The binder covers the exposed edge of a β-sheet on a Holliday junction resolvase from Lacticaseibacillus, along with the largely hydrophobic surface between that edge and a neighbouring helix. In the starting design, the binder's second strand pairs with the target's edge strand, and its first helix lies over the hydrophobic surface. The structures and outcomes described here all come from computational prediction, and none has been measured.

Target sequence: MTQYAQRAFTGEPLEGPIDFRLKIYRPIQKAGSKALKAKKVSGEILPTVKPDLDNVYKAVSDALTGIVYVDDNQVTDLLVIKRYSDNPRVEVEIKGLE

Starting binder: MKKLDFNVKYTGNTFKLEVSGLEDMDDDEMTSYVVAAILEAVFEITKFDEIAEIVREFIEEYEDGDEEFSEEALKELMKKIKKMLKQ

Predicted complex (target, then binder):
């Protein structure tokens, strides 16, 4: 009989493989033409300024080690991106693959 | 400084967090808030209510004050959390 697992983070760190996704949505600067801003919204223009994605990921992943998962080597699938957006935010998704 | 908004959703094996209100921060402060927000949410979900409250109070103190939520401040929070988990 297979039991449905409903919660990955109940009380103990995850021990299996993890899909880790970190998306950083940067504000669109007030300066610039409407055409430039539209290209930023559409993703035609991408942010090439800070933050340094590897630094952010390392800080987040290190802080979660021993709490959410045992070791960050459990991360088998990793996506870290930055984009411009009309809705600036940071999204984090951590998924146990088992 | 604006208050941060956190949205947390989890289903089965997936934890998802969205943090907004970060747009005027430098990278280090943004990172500190993101880490702290994840930790508060995780400890709340896993019923470590005392630790979740401590993290929440830490976030609120920096939101209400003029000091940057620096990397050093985050390290102090992490030391406290790890000490509390060691029993």
């Amino acid at each position: 009989m297979t039991q449905y697992a409903q919660r990955a983070f109940t009380g103990e760190p995850l021990e299996g493989p993890i899909d880790f996704r970190l998306k950083i949505y940067r504000p669109i600067q007030k300066a610039g033409s409407k055409a430039l801003k539209a290209k930023k919204v559409s993703g035609e223009i991408l942010p090439t300024v800070k933050p340094d994605l590897d630094n952010v990921y390392k800080a987040v992943s290190d802080a979660l080690t021993g709490i959410v998962y045992v070791d960050d080597n459990q991360v088998t699938d990793l996506l870290v991106i930055k984009r411009y957006s009309d809705n600036p935010r940071v999204e984090v998704e951590i998924k146990g693959l088992e | 400084m604006k208050k941060l908004d956190f949205n947390v959703k989890y289903t089965g094996n997936t934890f998802k967090l969205e943090v907004s209100g970060l747009e005027d921060m430098d990278d280090d402060e943004m990172t500190s808030y993101v880490v702290a927000a994840i930790l508060e949410a995780v400890f709340e979900i896993t019923k470590f209510d005392e630790i979740a409250e401590i993290v929440r109070e830490f976030i609120e103190e920096y939101e209400d004050g003029d000091e940057e939520f620096s990397e050093e401040a985050l390290k102090e929070l992490m030391k406290k959390i790890k000490k509390m988990l060691k029993q």

The pairing runs through backbone hydrogen bonds from binder Phe15, Leu17 and Val19 to target Ile94, Val92 and Val90. Every mutation is in the binder, and the residues it is said to contact are the target's.

## Candidate 1

Thr14Ser/Lys16Arg/Glu18Pro/Ile45Ala changes three residues of the pairing strand and one helix residue with no steady contact. Thr14 rests on target Glu93 and Lys95, Lys16 on Glu93, and Glu18 forms a salt bridge with Arg89 while sitting near the like-charged Glu91.

The combination is predicted to weaken binding and is dropped. The binder adopts a different pose, in which none of the new residues holds a contact. Proline is the natural suspect, since it has no amide hydrogen and fits poorly within a strand.

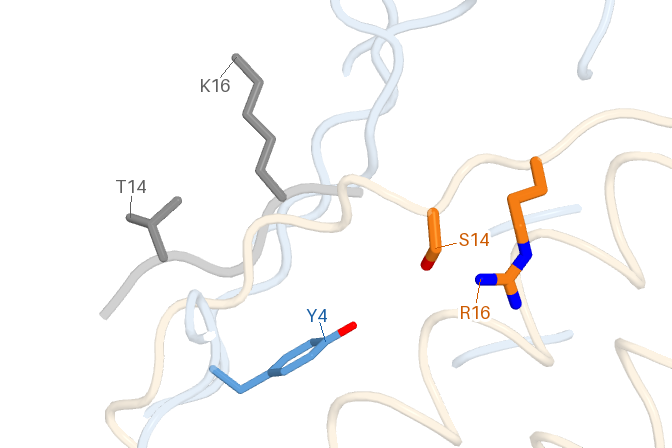
Thr14Ser and Lys16Arg with target Tyr4, showing old side chains in gray, new ones in orange and target residues in blue. Throughout, dashed lines are the polar contacts of just the one model drawn; the text counts only contacts that most of the models share.

## Candidate 2

In Leu17Ile/Gly21Glu, the strand residue Leu17 is hydrogen-bonded through its backbone to target Val92, while Gly21, in the following loop, has no steady partner.

The modelled interaction gets weaker, so the starting design stays. Ile17 keeps the pairing and Glu21 adds a backbone bond to target Pro88, but binder Glu18 loses its salt bridge and Asn13 loses a hydrogen bond. The loop may need the conformational freedom of glycine.

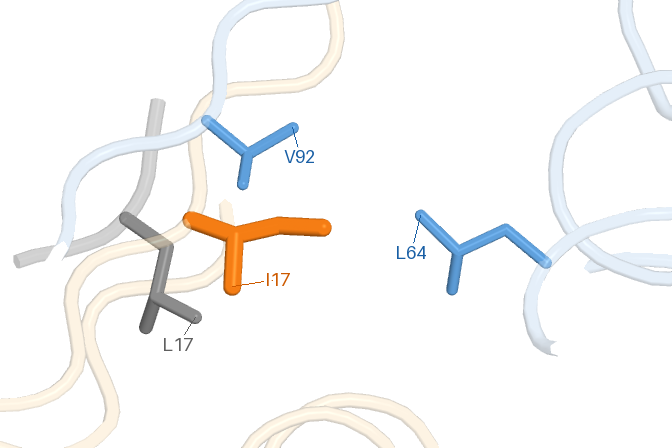
Leu17Ile beside target Leu64 and Val92.

## Candidate 3

Leu17Ile/Thr46Leu pairs the same strand mutation with one at the end of the first helix, where Thr46 lies against target Phe9, Thr10 and Gly11.

This is predicted to improve binding, and both mutations are carried forward. Ile17 retains its bond to Val92, Leu46 packs on Phe9 alone, and binder Tyr10 also reaches that ring. Better hydrophobic cover of Phe9 may help, as may isoleucine's preference for strands. The Glu18 salt bridge disappears here too, so its loss alone is unlikely to explain candidate 2.

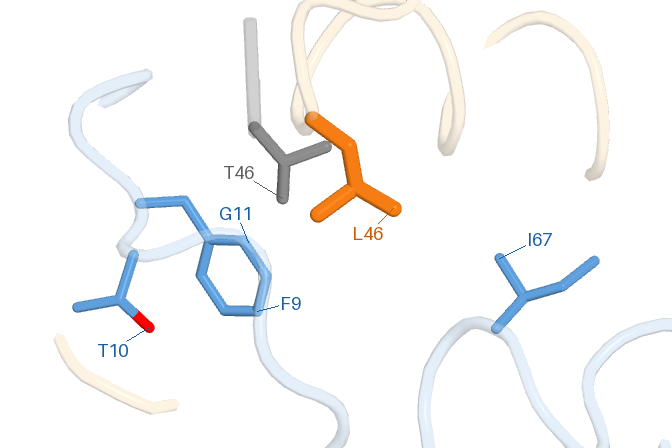
Thr46Leu with target Phe9, Thr10, Gly11 and Ile67.

## Candidate 4

Tyr10Ile/Thr11Val/Asn13Asp/Glu44Gln centres on the binder's hairpin turn. Tyr10 contacts target Ala8 and Phe9, Thr11 contacts Gln6, and Asn13 hydrogen-bonds to Gly96 through both backbone and side chain. Glu44 has no steady contact.

Predicted binding weakens sharply, and the set is discarded. Ile10 keeps only Phe9, and Val11 loses its partner. Asp13 gains contact with target Leu14 and retains the backbone bond, but loses the side-chain one, plausibly because a carboxylate cannot donate a hydrogen bond as an amide can.

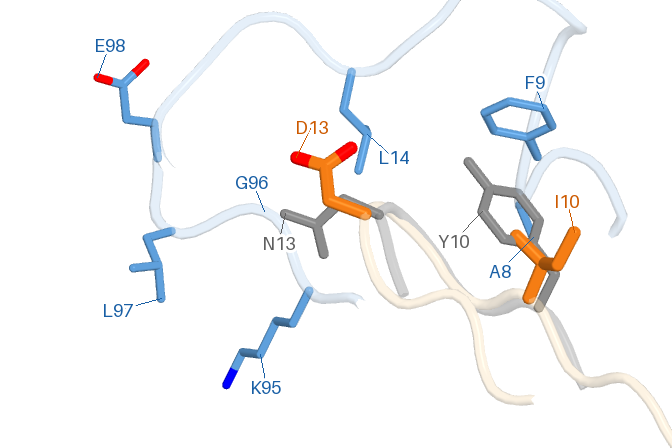
Asn13Asp and Tyr10Ile with target Ala8, Phe9, Leu14 and Lys95 through Glu98.

## Candidate 5

Next comes Phe15Tyr/Met30Phe. Phe15 packs against target Val68 and pairs with Ile94, while Met30, early in the first helix, now only grazes Pro51.

The modelled interaction gets stronger, making this the best design so far. Tyr15 preserves the old contacts, and Phe30 settles against target Ile24, Pro51 and Val90. A broad, rigid ring probably fills this hydrophobic patch better than a flexible methionine, although the two mutations are not tested apart.

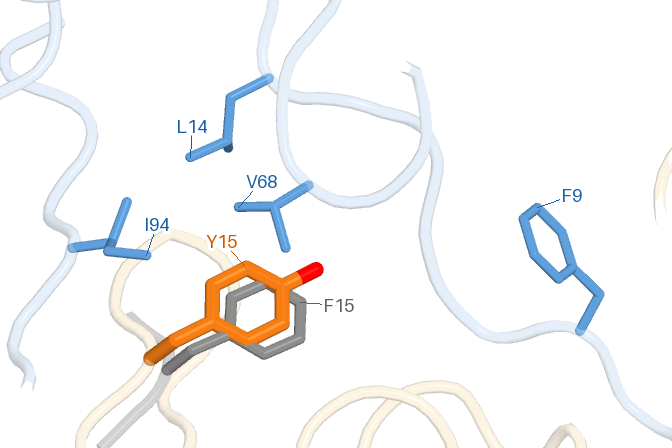
Phe15Tyr with target Phe9, Leu14, Val68 and Ile94.

## Candidate 6

Gly21Glu/Lys83Arg alters a loop residue and a residue of the third helix, neither in steady contact with the target.

The pair is predicted to impair binding severely and is not kept. The pose shifts, Glu21 just brushes target Pro88, and binder Thr14 and Glu23 lose their contacts with Glu93 and Pro88, respectively. Gly21Glu now appears in two unfavourable candidates, consistent with a loop that prefers glycine, though Arg83 may contribute.

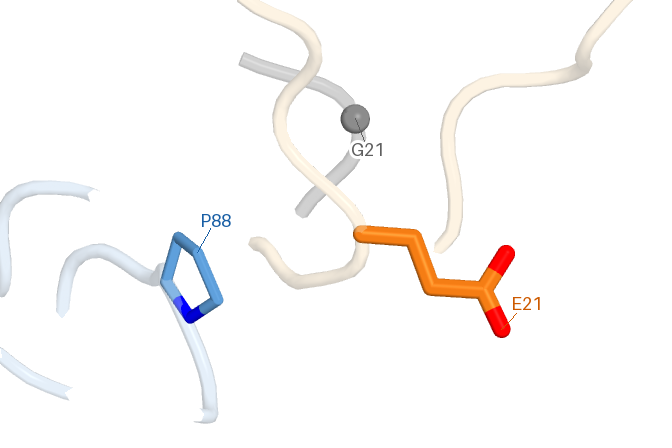
Gly21Glu next to target Pro88.

## Candidate 7

Glu18Tyr/Ser20Tyr/Phe30Lys/Val42Asn spans strand and helix. Glu18 lies on target Arg89 and Ser20 skims Pro88, while Phe30 covers Ile24, Pro51 and Val90, and Val42 contacts Val68.

The modelled interaction gets much weaker, and all four are dropped. In a shifted pose, Tyr18 rests on target Glu91 and Tyr20 on Arg89, but Lys30 holds nothing and Asn42 only skims Phe9 and Ile67. Binder Val35 and Ile38 also lift off Val60. Putting charged and polar groups on the helix's hydrophobic face is the likeliest cause.

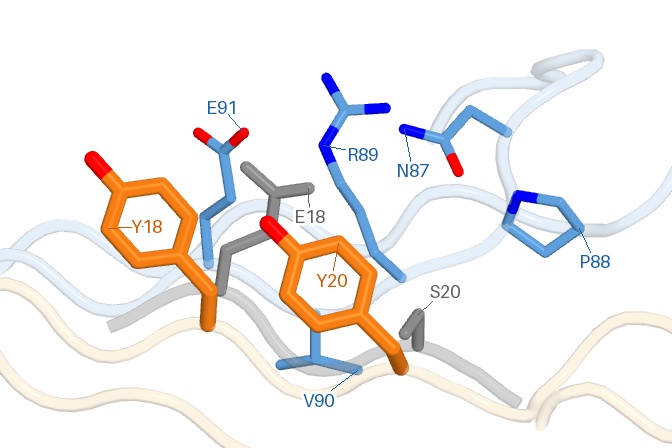
Glu18Tyr and Ser20Tyr along target Asn87 through Glu91.

## Candidate 8

In Thr11Asp/Lys16Arg/Val35Thr/Phe43Leu, Thr11 has no steady partner at this stage. Lys16 lies against target Glu93, Val35 against Ala59 and Val60, and Phe43 against Ile67.

These mutations are predicted to strengthen binding, and all enter the best design so far. Arg16 forms a salt bridge with Glu93, Thr35 keeps valine's contacts, and neither Asp11 nor Leu43 engages the target. Binder Tyr15 now packs on Ile94, and Val42 on Leu64. The salt bridge is an attractive explanation, but it is not isolated, and Arg16 forms none in the different pose of candidate 1.

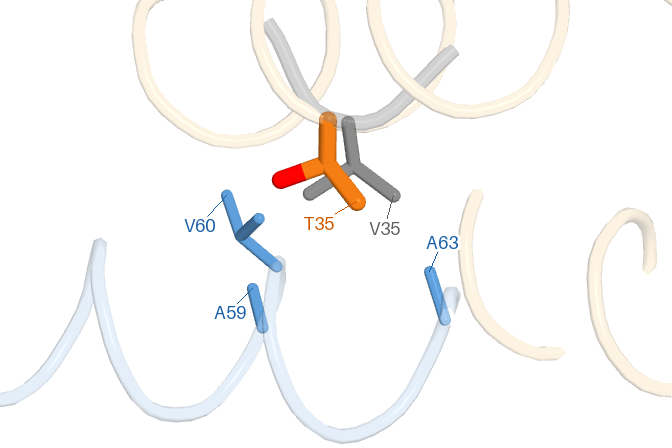
Val35Thr facing target Ala59, Val60 and Ala63.

## Candidate 9

Glu18Ile/Phe48Tyr/Leu74Val/Lys86Glu replaces Glu18, which rests on target Arg89 near Glu91, and Leu74, which grazes Ala59. Phe48 and Lys86 have no steady contacts.

Binding is predicted to weaken, so nothing is carried forward. Ile18 packs on Arg89 and Glu91, and Tyr48 reaches target Thr10, while Val74 loses touch and Glu86 stays clear. Binder Met78 comes away from Asp62. Any relief from removing the like-charge pairing seems outweighed, perhaps by looser packing of the third helix.

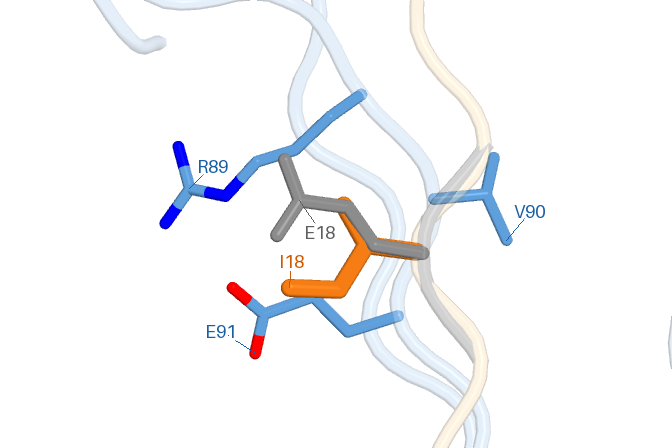
Glu18Ile with target Arg89, Val90 and Glu91.

## Candidate 10

Tyr15Val/Thr35Ile shrinks one side chain and enlarges another. Tyr15 packs on target Val68 and Ile94, and Thr35 on Ala59 and Val60.

The result is a large loss in predicted binding, and the pair is rejected. Val15 keeps Val68 and the backbone bond but no longer packs on Ile94, while Ile35 has the same partners as threonine. Valine may leave too much space at 15, or isoleucine may crowd the target helix; the modest contact changes do not settle which.

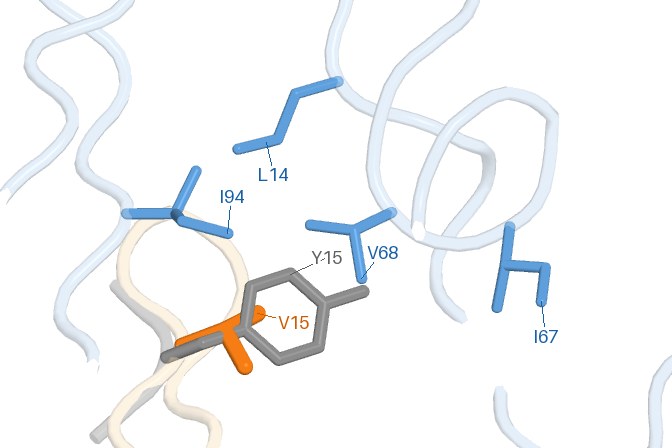
Tyr15Val with target Leu14, Ile67, Val68 and Ile94.

## Candidate 11

Tyr10Phe/Glu23Arg/Leu46Ile/Leu74Thr works around the rim. Glu23 sits on target Pro88, and the other contacts are now glancing: Tyr10 with Glu12 and Leu14, Leu46 with Thr10, Gly11 and Ile67, and Leu74 with Ala59.

The modelled interaction becomes far weaker, and the set is dropped. Arg23 adds a hydrogen bond to the backbone of target Asp86, and Ile46 packs on Phe9 and Gly11, while Phe10 and Thr74 make no steady contact. Binder Met78 and Lys82 both lose Asp62, suggesting that a small polar residue at 74 unsettles the third helix.

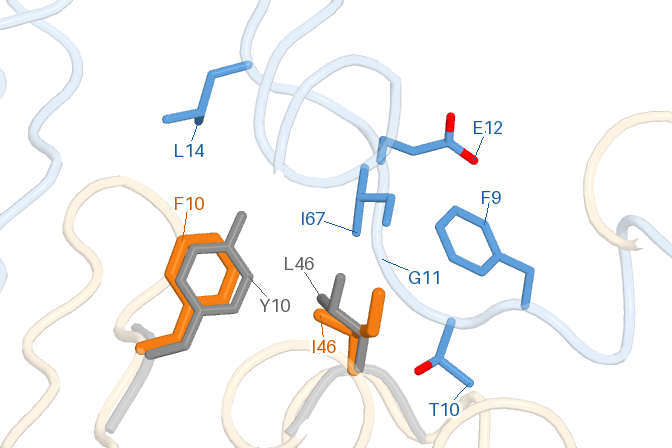
Leu46Ile and Tyr10Phe with target Phe9 through Glu12, Leu14 and Ile67.

## Candidate 12

Glu18Thr/Lys83Arg again changes the glutamate lying on target Arg89, together with a lysine that has no steady contact.

This is predicted to impair binding and is not kept. Thr18 still packs on Arg89, and Arg83 stays away from the target. Glutamate's attraction to Arg89 may outweigh its repulsion from Glu91 even without a steady salt bridge, but Lys83Arg, also present in candidate 6, could be responsible.

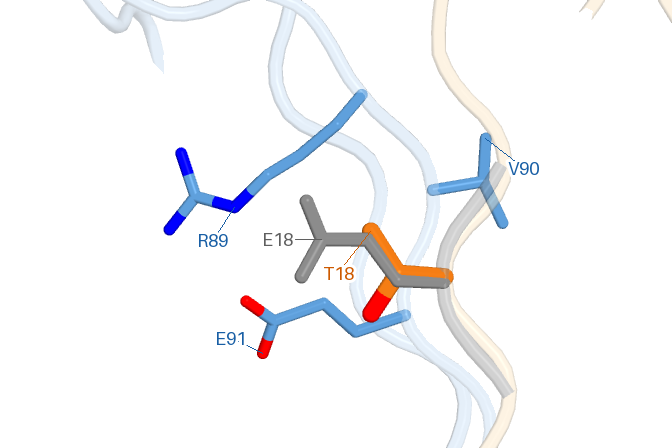
Glu18Thr with target Arg89, Val90 and Glu91.

## Candidate 13

Tyr15Leu/Lys82His replaces the ring on target Val68 and Ile94, and a lysine that hydrogen-bonds to the backbone of Asp62 and Thr65 while lying across Ala63 and Ile67.

Predicted binding is essentially unchanged, and the best design so far stands. Leu15 keeps tyrosine's contacts, and His82 packs on Ala63 and bonds to its backbone. Position 15 apparently needs hydrophobic bulk more than a ring, and histidine may partly take over lysine's role at the end of the target helix.

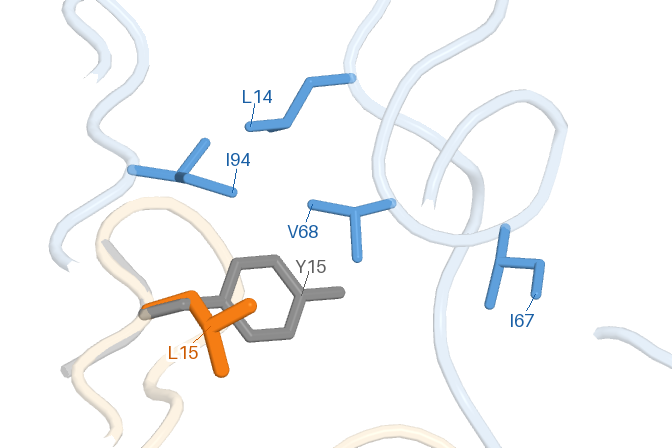
Tyr15Leu with target Leu14, Ile67, Val68 and Ile94.

## Candidate 14

Asn13Asp/Leu22Tyr changes both ends of the pairing strand. Asn13 packs on and hydrogen-bonds to target Gly96, and Leu22 rests on Arg89 and Val90.

The modelled interaction gets weaker, so both are discarded. Tyr22 adds contact with Pro88 and hydrogen bonds to the backbone of target Tyr25 and Arg89, but Asp13 keeps only its backbone bond. Binder Phe30 also loses Arg26. As in candidate 4, the missing amide may be costly, and the larger tyrosine could disturb nearby packing.

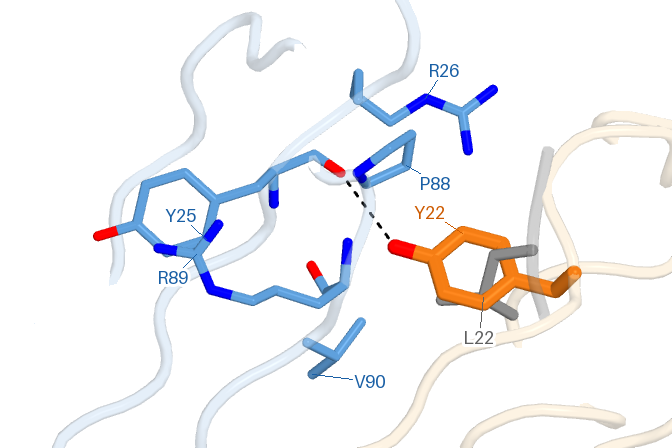
Leu22Tyr with target Tyr25, Arg26, Pro88, Arg89 and Val90.

## Candidate 15

In Glu23Gln/Phe30Leu, Glu23 contacts target Pro88, and Phe30 spans Ile24, Arg26, Pro51 and Val90.

The pair is predicted to weaken binding and goes no further. Gln23 keeps Pro88, whereas Leu30 holds Arg26 and Pro51 but loses Ile24 and Val90. Leucine seems too small to cover the patch, in keeping with the sparse contacts of methionine and lysine in candidates 5 and 7.

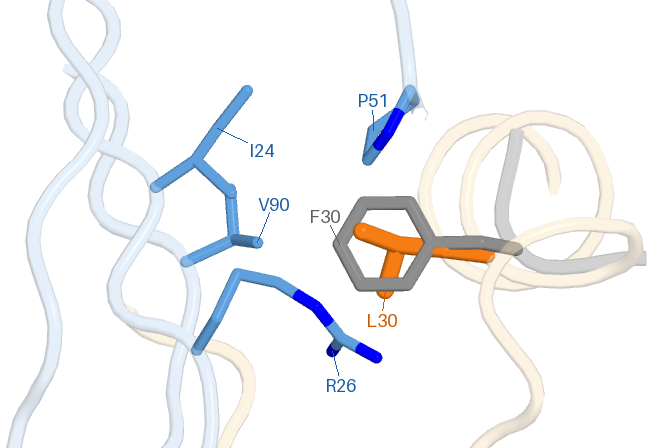
Phe30Leu with target Ile24, Arg26, Pro51 and Val90.

## Candidate 16

Thr35Val/Gln87Met restores valine where threonine meets target Ala59 and Val60, and replaces the binder's terminal glutamine, which has no steady partner.

The modelled interaction stays about the same, and neither is adopted. Val35 makes the same contacts, and Met87 reaches target Gly66 and Ile67 without evident benefit. Threonine and valine are nearly identical in shape, so size probably matters more than polarity at 35.

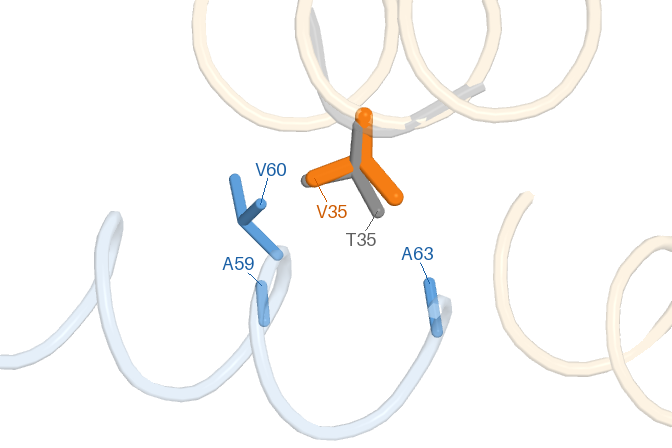
Thr35Val facing target Ala59, Val60 and Ala63.

## Candidate 17

Tyr15Phe/Phe48Leu removes the hydroxyl from the ring on target Val68 and Ile94, and shrinks a loop residue with no steady contact.

There is little change in predicted binding, and the best design so far remains. Phe15 keeps Val68 and the backbone bond but loses packing on Ile94; Leu48 stays clear. Neither the hydroxyl nor that packing appears essential, which points towards Met30Phe as the useful part of candidate 5.

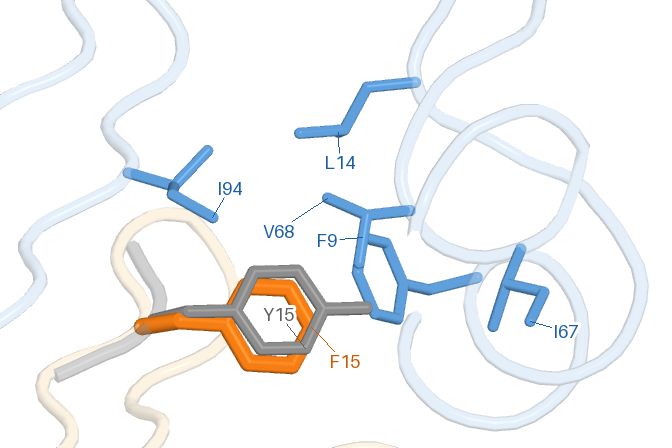
Tyr15Phe with target Phe9, Leu14, Ile67, Val68 and Ile94.

## Candidate 18

Tyr10Trp/Glu18Pro changes a residue in each binder strand. Tyr10 skims target Glu12 and Leu14, and Glu18 lies on Arg89.

Binding is predicted to weaken greatly, and the pair is dropped. The pose shifts: Trp10 packs on target Val68 and Ile94, Pro18 loses contact, and Asn13 leaves Gly96. Binder Asp5, in the first strand, now makes backbone bonds to Pro88 and Val90. As in candidate 1, proline probably disrupts the original pairing, though tryptophan may also favour the rearrangement.

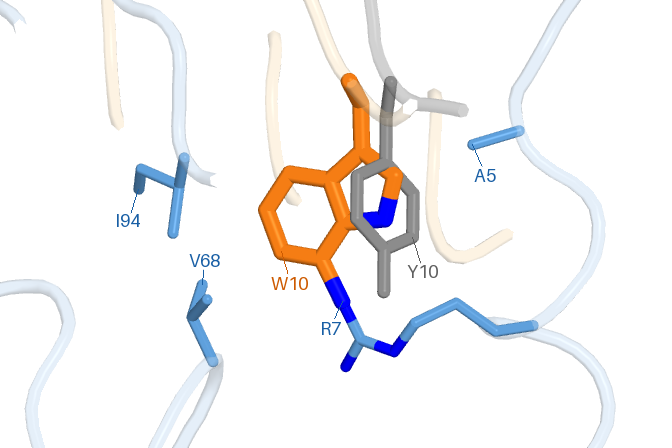
Tyr10Trp with target Ala5, Arg7, Val68 and Ile94.

## What the target wants from a binder

The best design overall is candidate 8, which carries Thr11Asp/Phe15Tyr/Lys16Arg/Leu17Ile/Met30Phe/Val35Thr/Phe43Leu/Thr46Leu. It has a confidently modelled interface and is predicted to bind far more strongly than the start.

Final binder: MKKLDFNVKYDGNTYRIEVSGLEDMDDDEFTSYVTAAILEAVLEILKFDEIAEIVREFIEEYEDGDEEFSEEALKELMKKIKKMLKQ

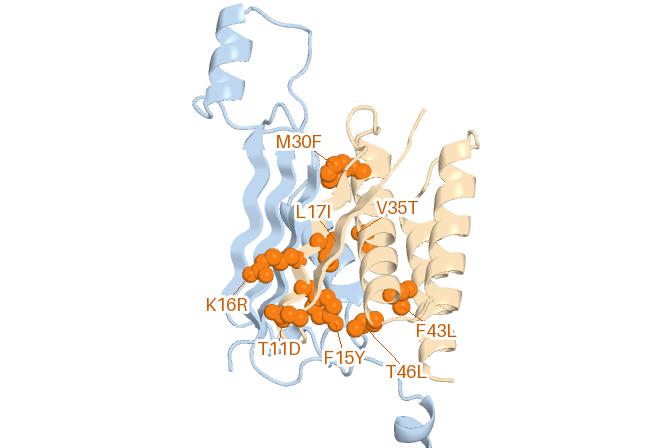
The final complex, with the target pale blue, the binder pale orange and side chains that differ from the start as orange spheres.

The predictions favour an unbroken binder strand whose positions 15, 17 and 19 pair with target Ile94, Val92 and Val90. Along it they favour asparagine at 13 for Gly96, a sizeable hydrophobic residue at 15 (tyrosine, phenylalanine or leucine), arginine at 16 opposite Glu93, and glutamate at 18 beside Arg89.

On the binder's first helix, they favour phenylalanine at 30 over target Ile24, Pro51 and Val90, a compact threonine or valine at 35 against Ala59 and Val60, and hydrophobic residues at 38 and 42 over Leu64 and its neighbours. On the third helix, leucine at 74 may support the contacts of Met78 and Lys82 around target Asp62 and Ala63.

The predictions disfavour proline in the pairing strand, aspartate at 13, valine at 15 combined with isoleucine at 35, glutamate in place of Gly21, and charged or polar residues at 30 and 42. Since every candidate combines mutations, each single-position preference remains an inference.